# Mutations in an antibody Fv modelled against a DUF493 protein

The target was a DUF493 domain-containing protein from Desulfovibrionaceae, of which this sequence may be a single domain. Its site spanned the N-terminal helix, a strand surface adjoining a serine-rich loop, and the C-terminal tail.

Target sequence: MLTDQALESLRKKLEECHEWPCRYMFKFIVPQEQSHQLCAVLDMMPACERASSSGKYVSITIEEKMSSPDEVVMIYQKASTVPGVLAL

Starting Fv: VH: EVQLVESGGGLVQPGGSLRLSCAASGFDFDDSVMHWVRQAPGKGLEWVASITISISLISYADSVKGRFTISADTSKNTAYLQMNSLRAEDTAVYYCARVSFNFDDDSDNDYSAYWGQGTLVTVSS VL: DIQMTQSPSSLSASVGDRVTITCRASQSLSYLGLAWYQQKPGKAPKLLIYSVDNLQSGVPSRFSGSRSGTDFTLTISSLQPEDFATYYCQQIHFDNILTFGQGTKVELK

Here is the predicted structure of the unmutated complex.
């Protein structure tokens, strides 16, 4: 769940540091049992997955063409609904 | 060796300003989430602010919004907390902390949390 | 958002005692990101347990964690002299907000 402050800082970074459209790289950390739910919620396929040494956490990298900062923000907002997910 | 060293604390009058620094070493600063956590004398831990450095995702506690600003300088491996309009209730030891998940095959732990020693901020007339 | 209510606020115990500390989340969650920290006077907090029940490397096996619904428990099976400290539960949220319990001081009886 994104706070208004986090949302504003993210939008500002996206507007200042990217030209649109672009290929954007999302990175998430998720408990292993939630990784399928994350991909289902986002309706996206991971480019890369890496398990932690114990296998309890997975790093998920998703690379997709994004048309605007709003589209990227929407993806983070969807991801925030999955329990235990962290954005990187 | 992971090290976090806070500095910039001191005595300041209400309404004043201070800038805290957290000098970091022994890990990839650019791929980190850095936190400021404070502890008033005799009280518990209170989260203040966080920054996910790579994407500049920033969050603040309601008690400090509009008065405090978290930032990072990756060329110096340093996180900052600019504290403006300070109040007596801001008196605390301020810790910086790094919480990270480990995905290396050689890691002993999936998860780590490192804390600095803290720097004391006293807001008093 | 999640509030963490920790109990008791303090307890007195003897070396060898079994000690139990409880942290209650304000909402029912399937999230396993709860951590436990130990803090000694004048020192920064030290991570003991992450993900409810995973013992951090180098932490003695007398420490354990468990969950029942929204209740999370830290147990010290046989208290040692070095275990007199204050203990905090902590949750991490999506946008990296941290939420701490109020703390439990474990004192020598």

All structures, and all judgements of whether binding rose, fell or held, came from computation rather than measurement. Binder residues carry the prefix H: (heavy) or L: (light), target residues carry none, and numbering is sequential along each chain. Each mutant was made from the working design, the best so far, and replaced it only if it ranked higher.

## H:L57->V

H:L57->V was likely a setback. In CDR-H2, the leucine had rested against L2 and A6 at the target's N-terminus. Valine kept A6 and met L10, but no longer reached L2, and neighbouring H:I58 lost its packing against S9. The shorter side chain probably fitted the helix less well.

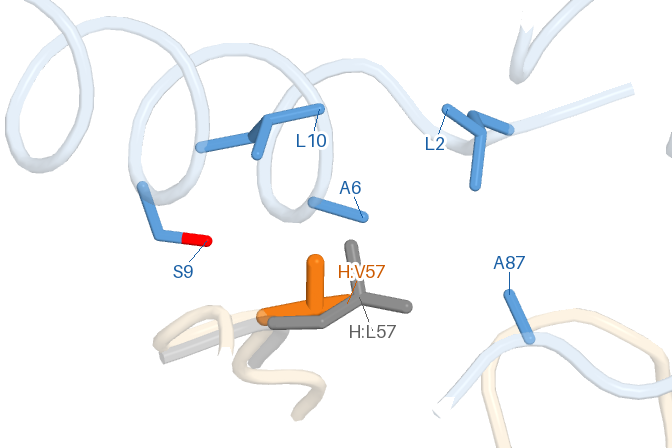
H:L57->V near L2, A6, S9, L10 and A87, with the old side chain gray, the new one orange and target residues blue. These views use one predicted model apiece and draw its polar contacts as dashes; the discussion ignores those that don't recur across predictions.

## H:S54->G, H:S59->D and H:F101->Y

These mutations left the predicted hold on the target about as it was, and were not kept. Tyrosine in CDR-H3 preserved the phenylalanine's contacts with I29, Y57 and L86, suggesting room for a hydroxyl. In CDR-H2, the aspartate added hydrogen bonds to T3 and Q5, while position 54 stayed marginal.

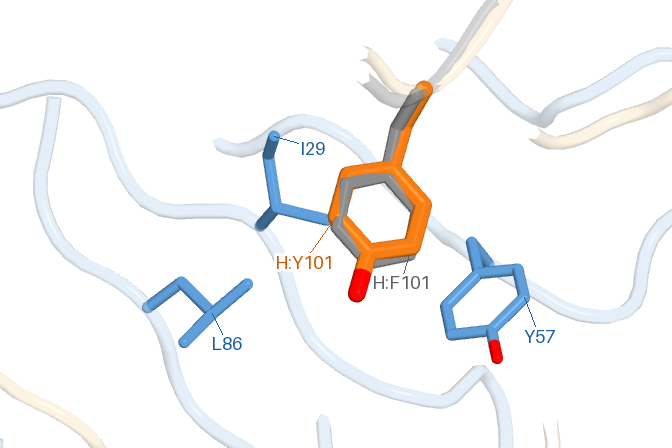
H:F101->Y beside target I29, Y57 and L86.

## H:S56->N, H:S107->L and H:D110->Y

Against the working design, this trio lowered predicted affinity sharply. H:D110 in CDR-H3 had hydrogen-bonded to S52, S53 and S54, whereas tyrosine lay against I29 instead. The backbone hydrogen bonds from H:S107 to S53 and from H:S56 to S9 also disappeared. Losing the serine-loop network was a plausible cause, although no mutation was isolated.

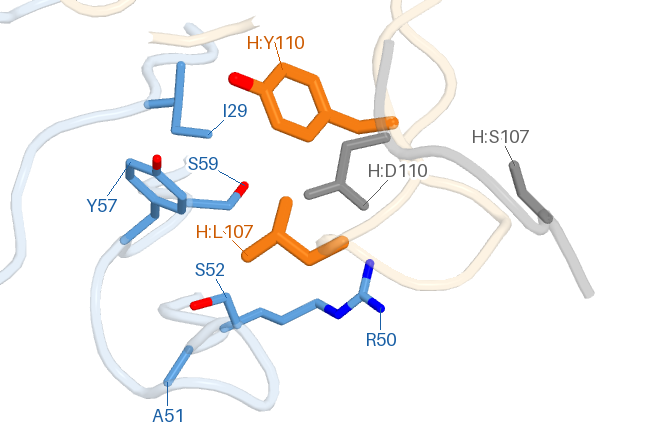
H:D110->Y and H:S107->L near I29, R50, A51, S52, Y57 and S59, with the old binder laid onto the new pose.

## L:N54->D, L:H93->T and L:N96->Q

According to the prediction, these mutations made the binder better at holding the target, and all three entered the working design. In CDR-L2, a hydrogen bond from asparagine to K56 became a salt bridge from aspartate. The two mutated CDR-L3 positions had little target contact before or after, though nearby L:D95 gained a hydrogen bond to T3. Charge pairing may have helped, but the credit belonged to the set.

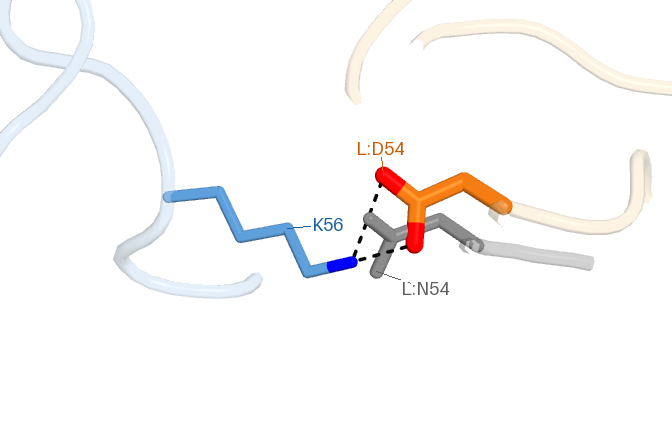
L:N54->D beside target K56.

## H:I53->T, H:N102->D and L:L32->I

In this mutant, modelled recognition of the target was poorer. Isoleucine in CDR-L1 retained the leucine's contact with Y57 and added P31 and G84. The heavy-chain positions had only grazed the target, and the new aspartate drifted out of contact. These changes did not explain the decline.

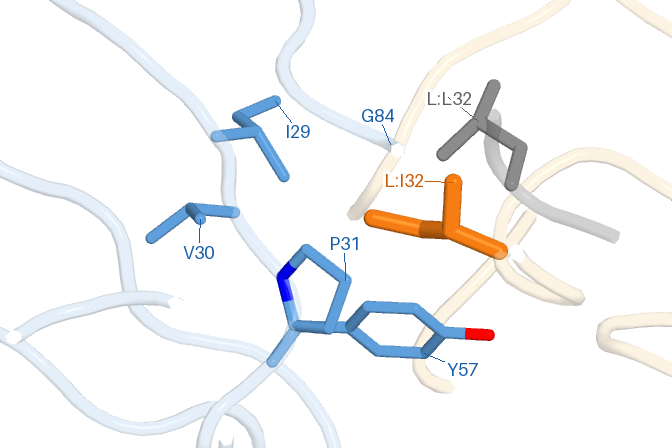
L:L32->I among target I29, V30, P31, Y57 and G84.

## H:I55->L

With H:I55->L, predicted binding went down. Leucine kept this CDR-H2 position against Y76 and L88 and even added A87, so lost contacts were not the explanation. Isoleucine's branch near the backbone may have suited the local shape better.

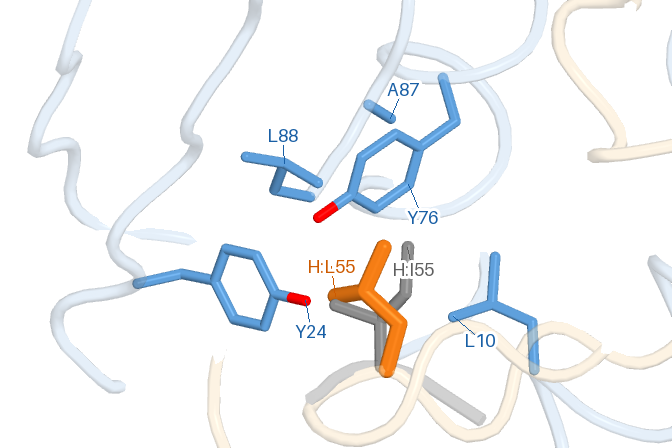
H:I55->L among target L10, Y24, Y76, A87 and L88.

## H:I55->Y, L:Y31->M and L:D95->V

This combination was likely a step backward. The bulky tyrosine retained L88 but lost Y76. Valine in CDR-L3 still touched L2, but gave up A6 and the aspartate's hydrogen bonds to T3. L:31 had no lasting contact in either form. Either loss could have outweighed a new salt bridge between H:D31 and K27.

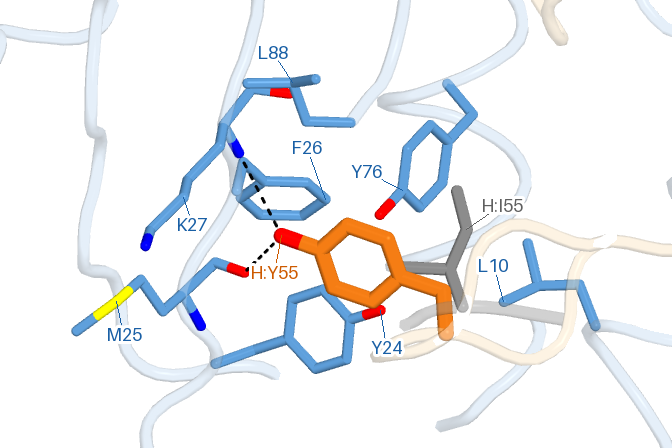
H:I55->Y near target L10, Y24, M25, F26, K27, Y76 and L88.

## H:L57->D

H:L57->D left the predicted hold much looser than the working design's. Aspartate traded the leucine's contact with A6 for a salt bridge to K13. Around it, H:I55 lost Y76, H:S56 lost its backbone hydrogen bond to S9, and H:I58 lost its packing there. As with valine, removing leucine apparently unsettled CDR-H2 on the helix, and a charge pair did not compensate.

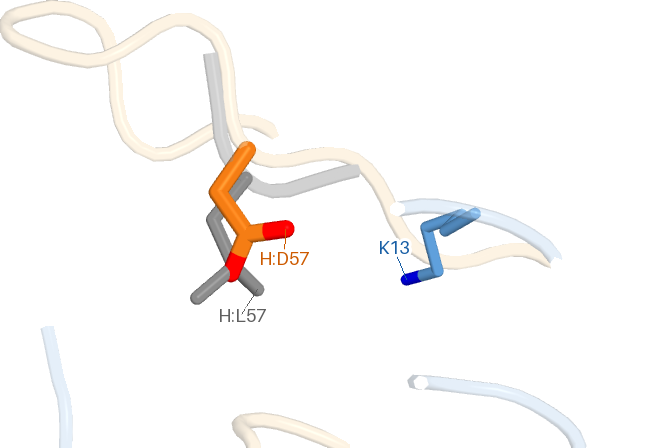
H:L57->D beside target K13, with the old binder laid onto the new pose.

## H:I58->V, H:D110->L and L:S30->N

Relative to the working design, these mutations greatly reduced predicted affinity. Leucine at H:110 lay against I29 and Y57, but its side chain could not hydrogen-bond to the serine loop. H:58 lost its backbone hydrogen bond to S9, and L:30 shifted from P83 to G84. Again, nonpolar contact seemed a poor substitute for the aspartate's network, though the other mutations may have contributed.

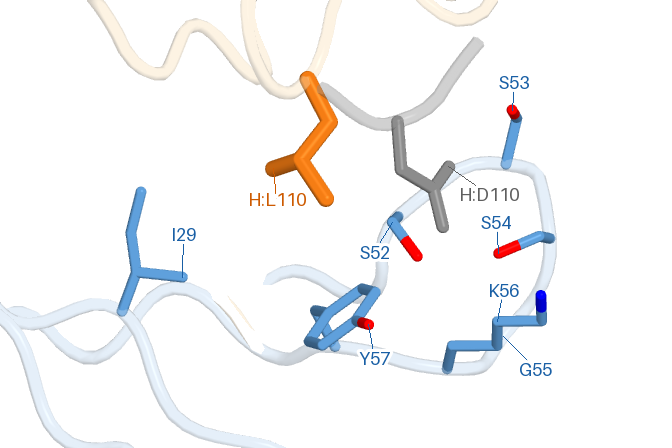
H:D110->L near target I29, S52, S53, S54, G55, K56 and Y57.

## H:S59->Y

The prediction was that H:S59->Y made the binder worse at holding the target. Serine had only brushed Q5 and A6. Tyrosine settled against A6, but H:L57 moved from A6 to L10, H:I55 lost Y76 and H:S56 lost its bond to S9. The large ring probably displaced its CDR-H2 neighbours.

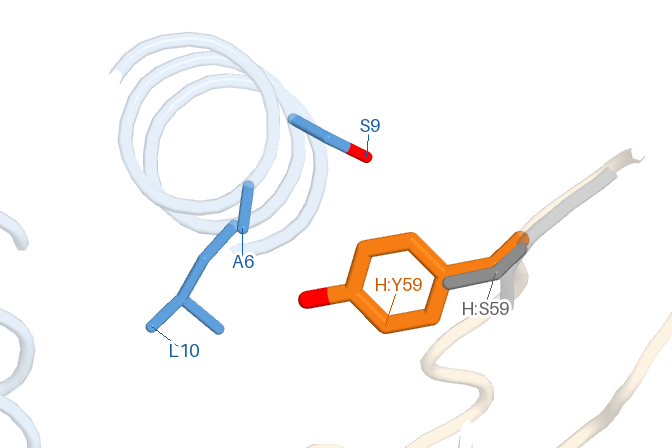
H:S59->Y near A6, S9 and L10, with the old binder laid onto the new pose.

## L:Y50->N and L:D54->E

In this double mutant, modelled recognition was essentially intact, and the working design was retained. The longer glutamate exchanged the K56 salt bridge for a hydrogen bond to S54, while framework position L:50 lost a faint contact with Y57. That salt bridge thus seemed dispensable, at least alongside new contacts such as a hydrogen bond from L:Q96 to the A87 backbone.

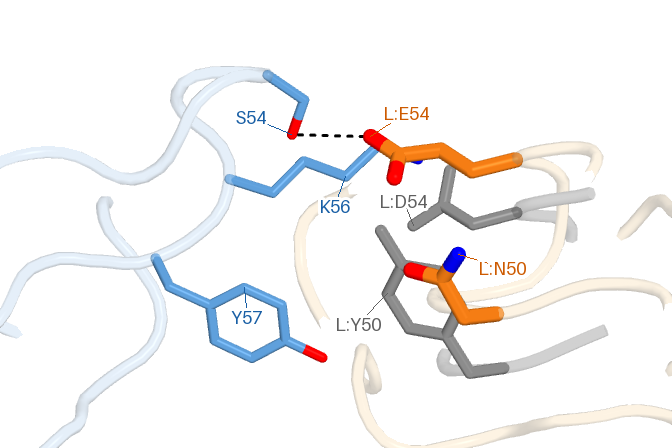
L:D54->E and L:Y50->N near target S54, K56 and Y57.

## H:D110->Q, L:L32->I and L:D95->I

With these mutations, predicted binding fell steeply. Glutamine, although polar, made no lasting contact in place of H:D110. Isoleucine at L:95 kept L2 but lost A6 and the hydrogen bonds to T3. Isoleucine at L:32 spread onto I29, P31 and L86, evidently too little to offset the removal of two hydrogen-bonding carboxylates.

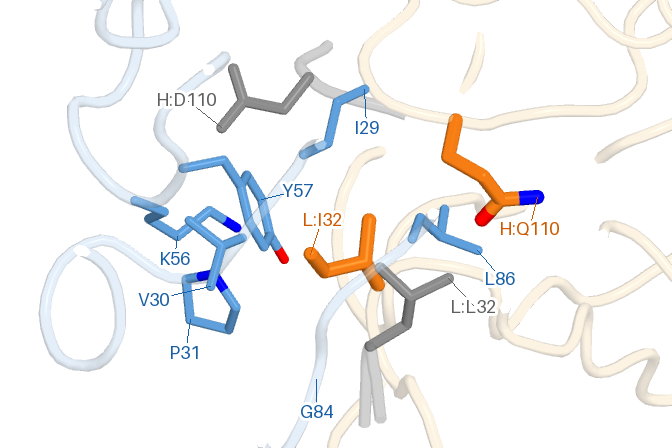
L:L32->I and H:D110->Q near target I29, V30, P31, K56, Y57, G84 and L86.

## L:L32->R

L:L32->R was likely an improvement, and it joined the working design. Leucine had leaned on Y57, whereas arginine reached toward E33 and only just met it; meanwhile H:F103 regained contact with Y57. Attraction to the glutamate was a reasonable inference, though so faint a contact explained the gain only in part.

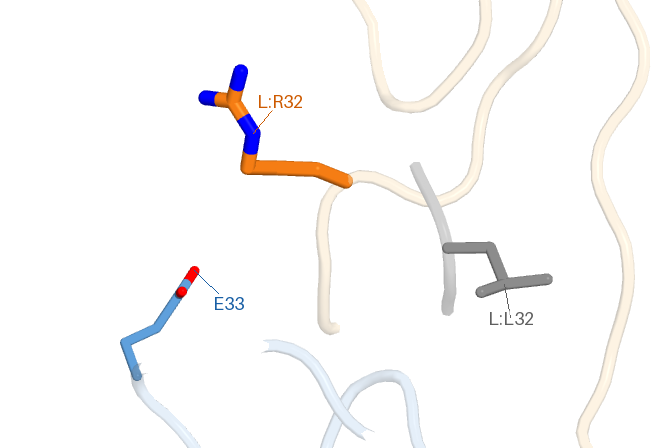
L:L32->R near target E33, with the old binder laid onto the new pose.

## H:S59->K, H:F103->Y and H:D104->T

This set left the predicted hold far looser. H:F103 in CDR-H3 had nestled among I29, R50 to S52 and Y57 to S59, with a backbone hydrogen bond to R50. Tyrosine kept only I29, R50 and S59, perhaps because its hydroxyl did not fit. The lysine and threonine hardly met the target, but CDR-H2 lost its backbone bonds to S9, so the cause may have been shared.

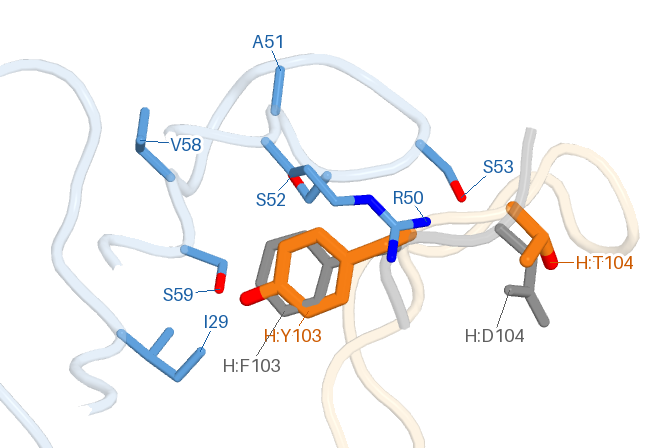
H:F103->Y and H:D104->T near target I29, R50, A51, S52, S53, V58 and S59.

## H:D110->Q, L:T93->I and L:F94->K

From the working design's baseline, these mutations lowered predicted affinity substantially. L:F94 in CDR-L3 had occupied a largely nonpolar pocket formed by L2, A79, S80, V85, L86 and A87. Lysine left it for M1, as might be expected of a charged side chain. Glutamine again lost the serine-loop hydrogen bonds, so the two effects could not be separated. L:93 remained peripheral.

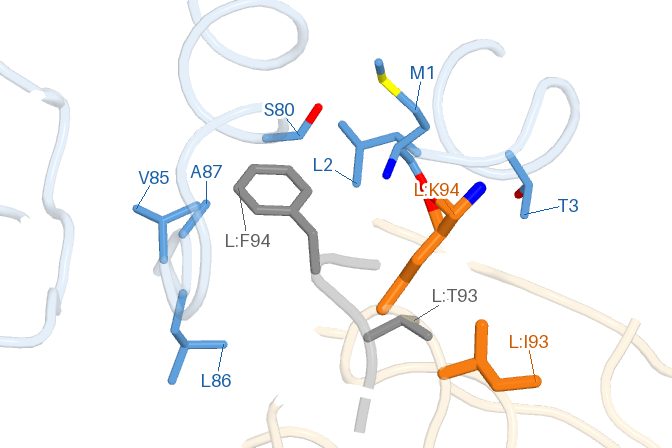
L:F94->K and L:T93->I near target M1, L2, T3, S80, V85, L86 and A87.

## H:S56->N, H:N109->D and L:Y31->F

According to the prediction, this mutant was no better or worse at holding the target, and it was not adopted. Asparagine preserved the contacts with S9 and K13 and added a hydrogen bond to the S9 backbone. Phenylalanine kept P31 and added E33, while H:109 lost a slight contact with S53. H:S56->N therefore seemed unlikely to have driven the earlier large decline that included it.

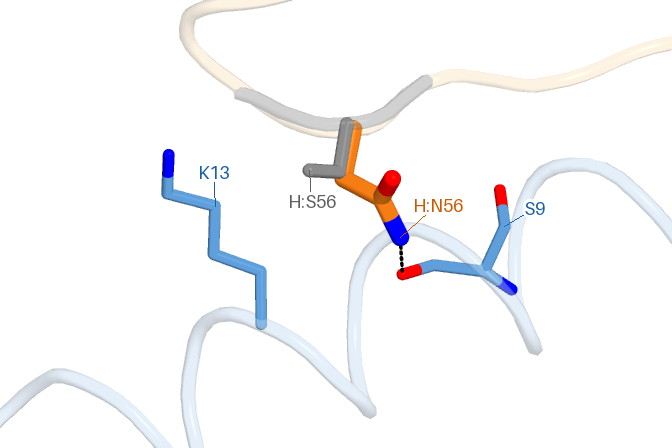
H:S56->N beside target S9 and K13.

## H:V99->L and L:D95->E

In this mutant, modelled recognition was better, and both mutations were kept. Glutamate lay against L2 and T3, without the aspartate's hydrogen bonds to T3 or its contact with A6. H:99 in CDR-H3 stayed clear of the target in both forms. The contacts did not account for the gain, which might have arisen indirectly through loop conformation.

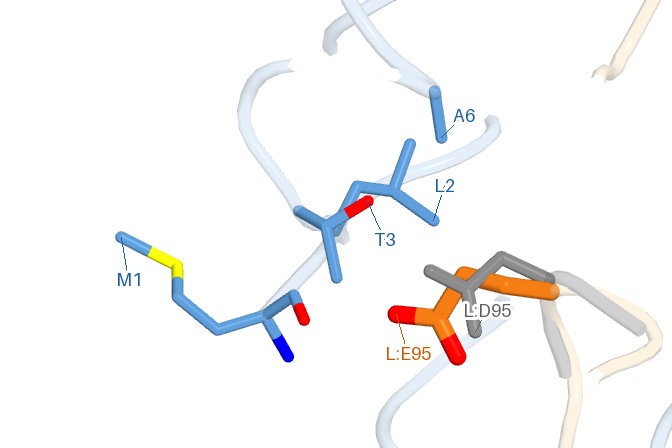
L:D95->E near target M1, L2, T3 and A6.

## The resulting design

The best design carried H:V99->L, L:L32->R, L:N54->D, L:H93->T, L:D95->E and L:N96->Q. It ranked far above the start, with a confidently predicted interface. In this model L:R32 formed a salt bridge with E33, although it also lay near the like-charged K56.

Final Fv: VH: EVQLVESGGGLVQPGGSLRLSCAASGFDFDDSVMHWVRQAPGKGLEWVASITISISLISYADSVKGRFTISADTSKNTAYLQMNSLRAEDTAVYYCARLSFNFDDDSDNDYSAYWGQGTLVTVSS VL: DIQMTQSPSSLSASVGDRVTITCRASQSLSYRGLAWYQQKPGKAPKLLIYSVDDLQSGVPSRFSGSRSGTDFTLTISSLQPEDFATYYCQQITFEQILTFGQGTKVELK

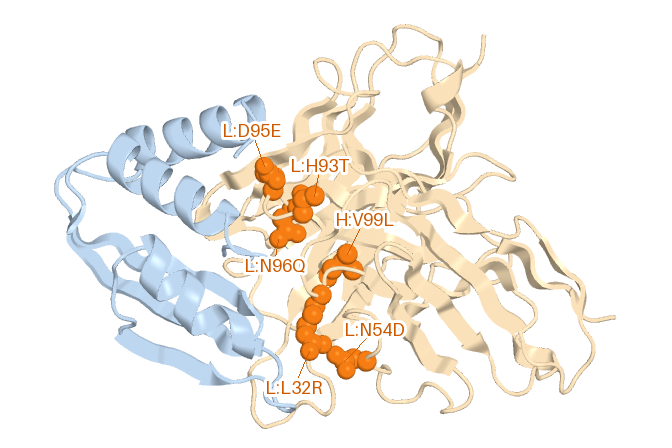
The final complex, with the target pale blue, the binder pale orange and side chains that differ from the start as orange spheres.

## What this target wanted from a binder

The predictions favored aromatic anchors: phenylalanine at H:103 against the strands, phenylalanine at L:94 between L2 and the C-terminal tail, and phenylalanine or tyrosine at H:101 over I29, Y57 and L86. They favored aspartate at H:110 to hydrogen-bond to the serine loop. Every mutant lacking it fared far worse, though this position, like the anchors, was only changed in combination.

Along the N-terminal helix, single mutants supported isoleucine at H:55, leucine at H:57 and serine over tyrosine at H:59, an arrangement that kept the CDR-H2 backbone bonded to S9. At the rim, the models favored arginine at L:32 facing E33 and, less certainly, acidic residues at L:54 near K56 and at L:95 near T3.

The changes to avoid were charge at H:57 or L:94, tyrosine at H:55, H:59 or possibly H:103, and uncharged replacements for H:D110. Added contacts often brought no predicted benefit, particularly when they came at the expense of the existing fit.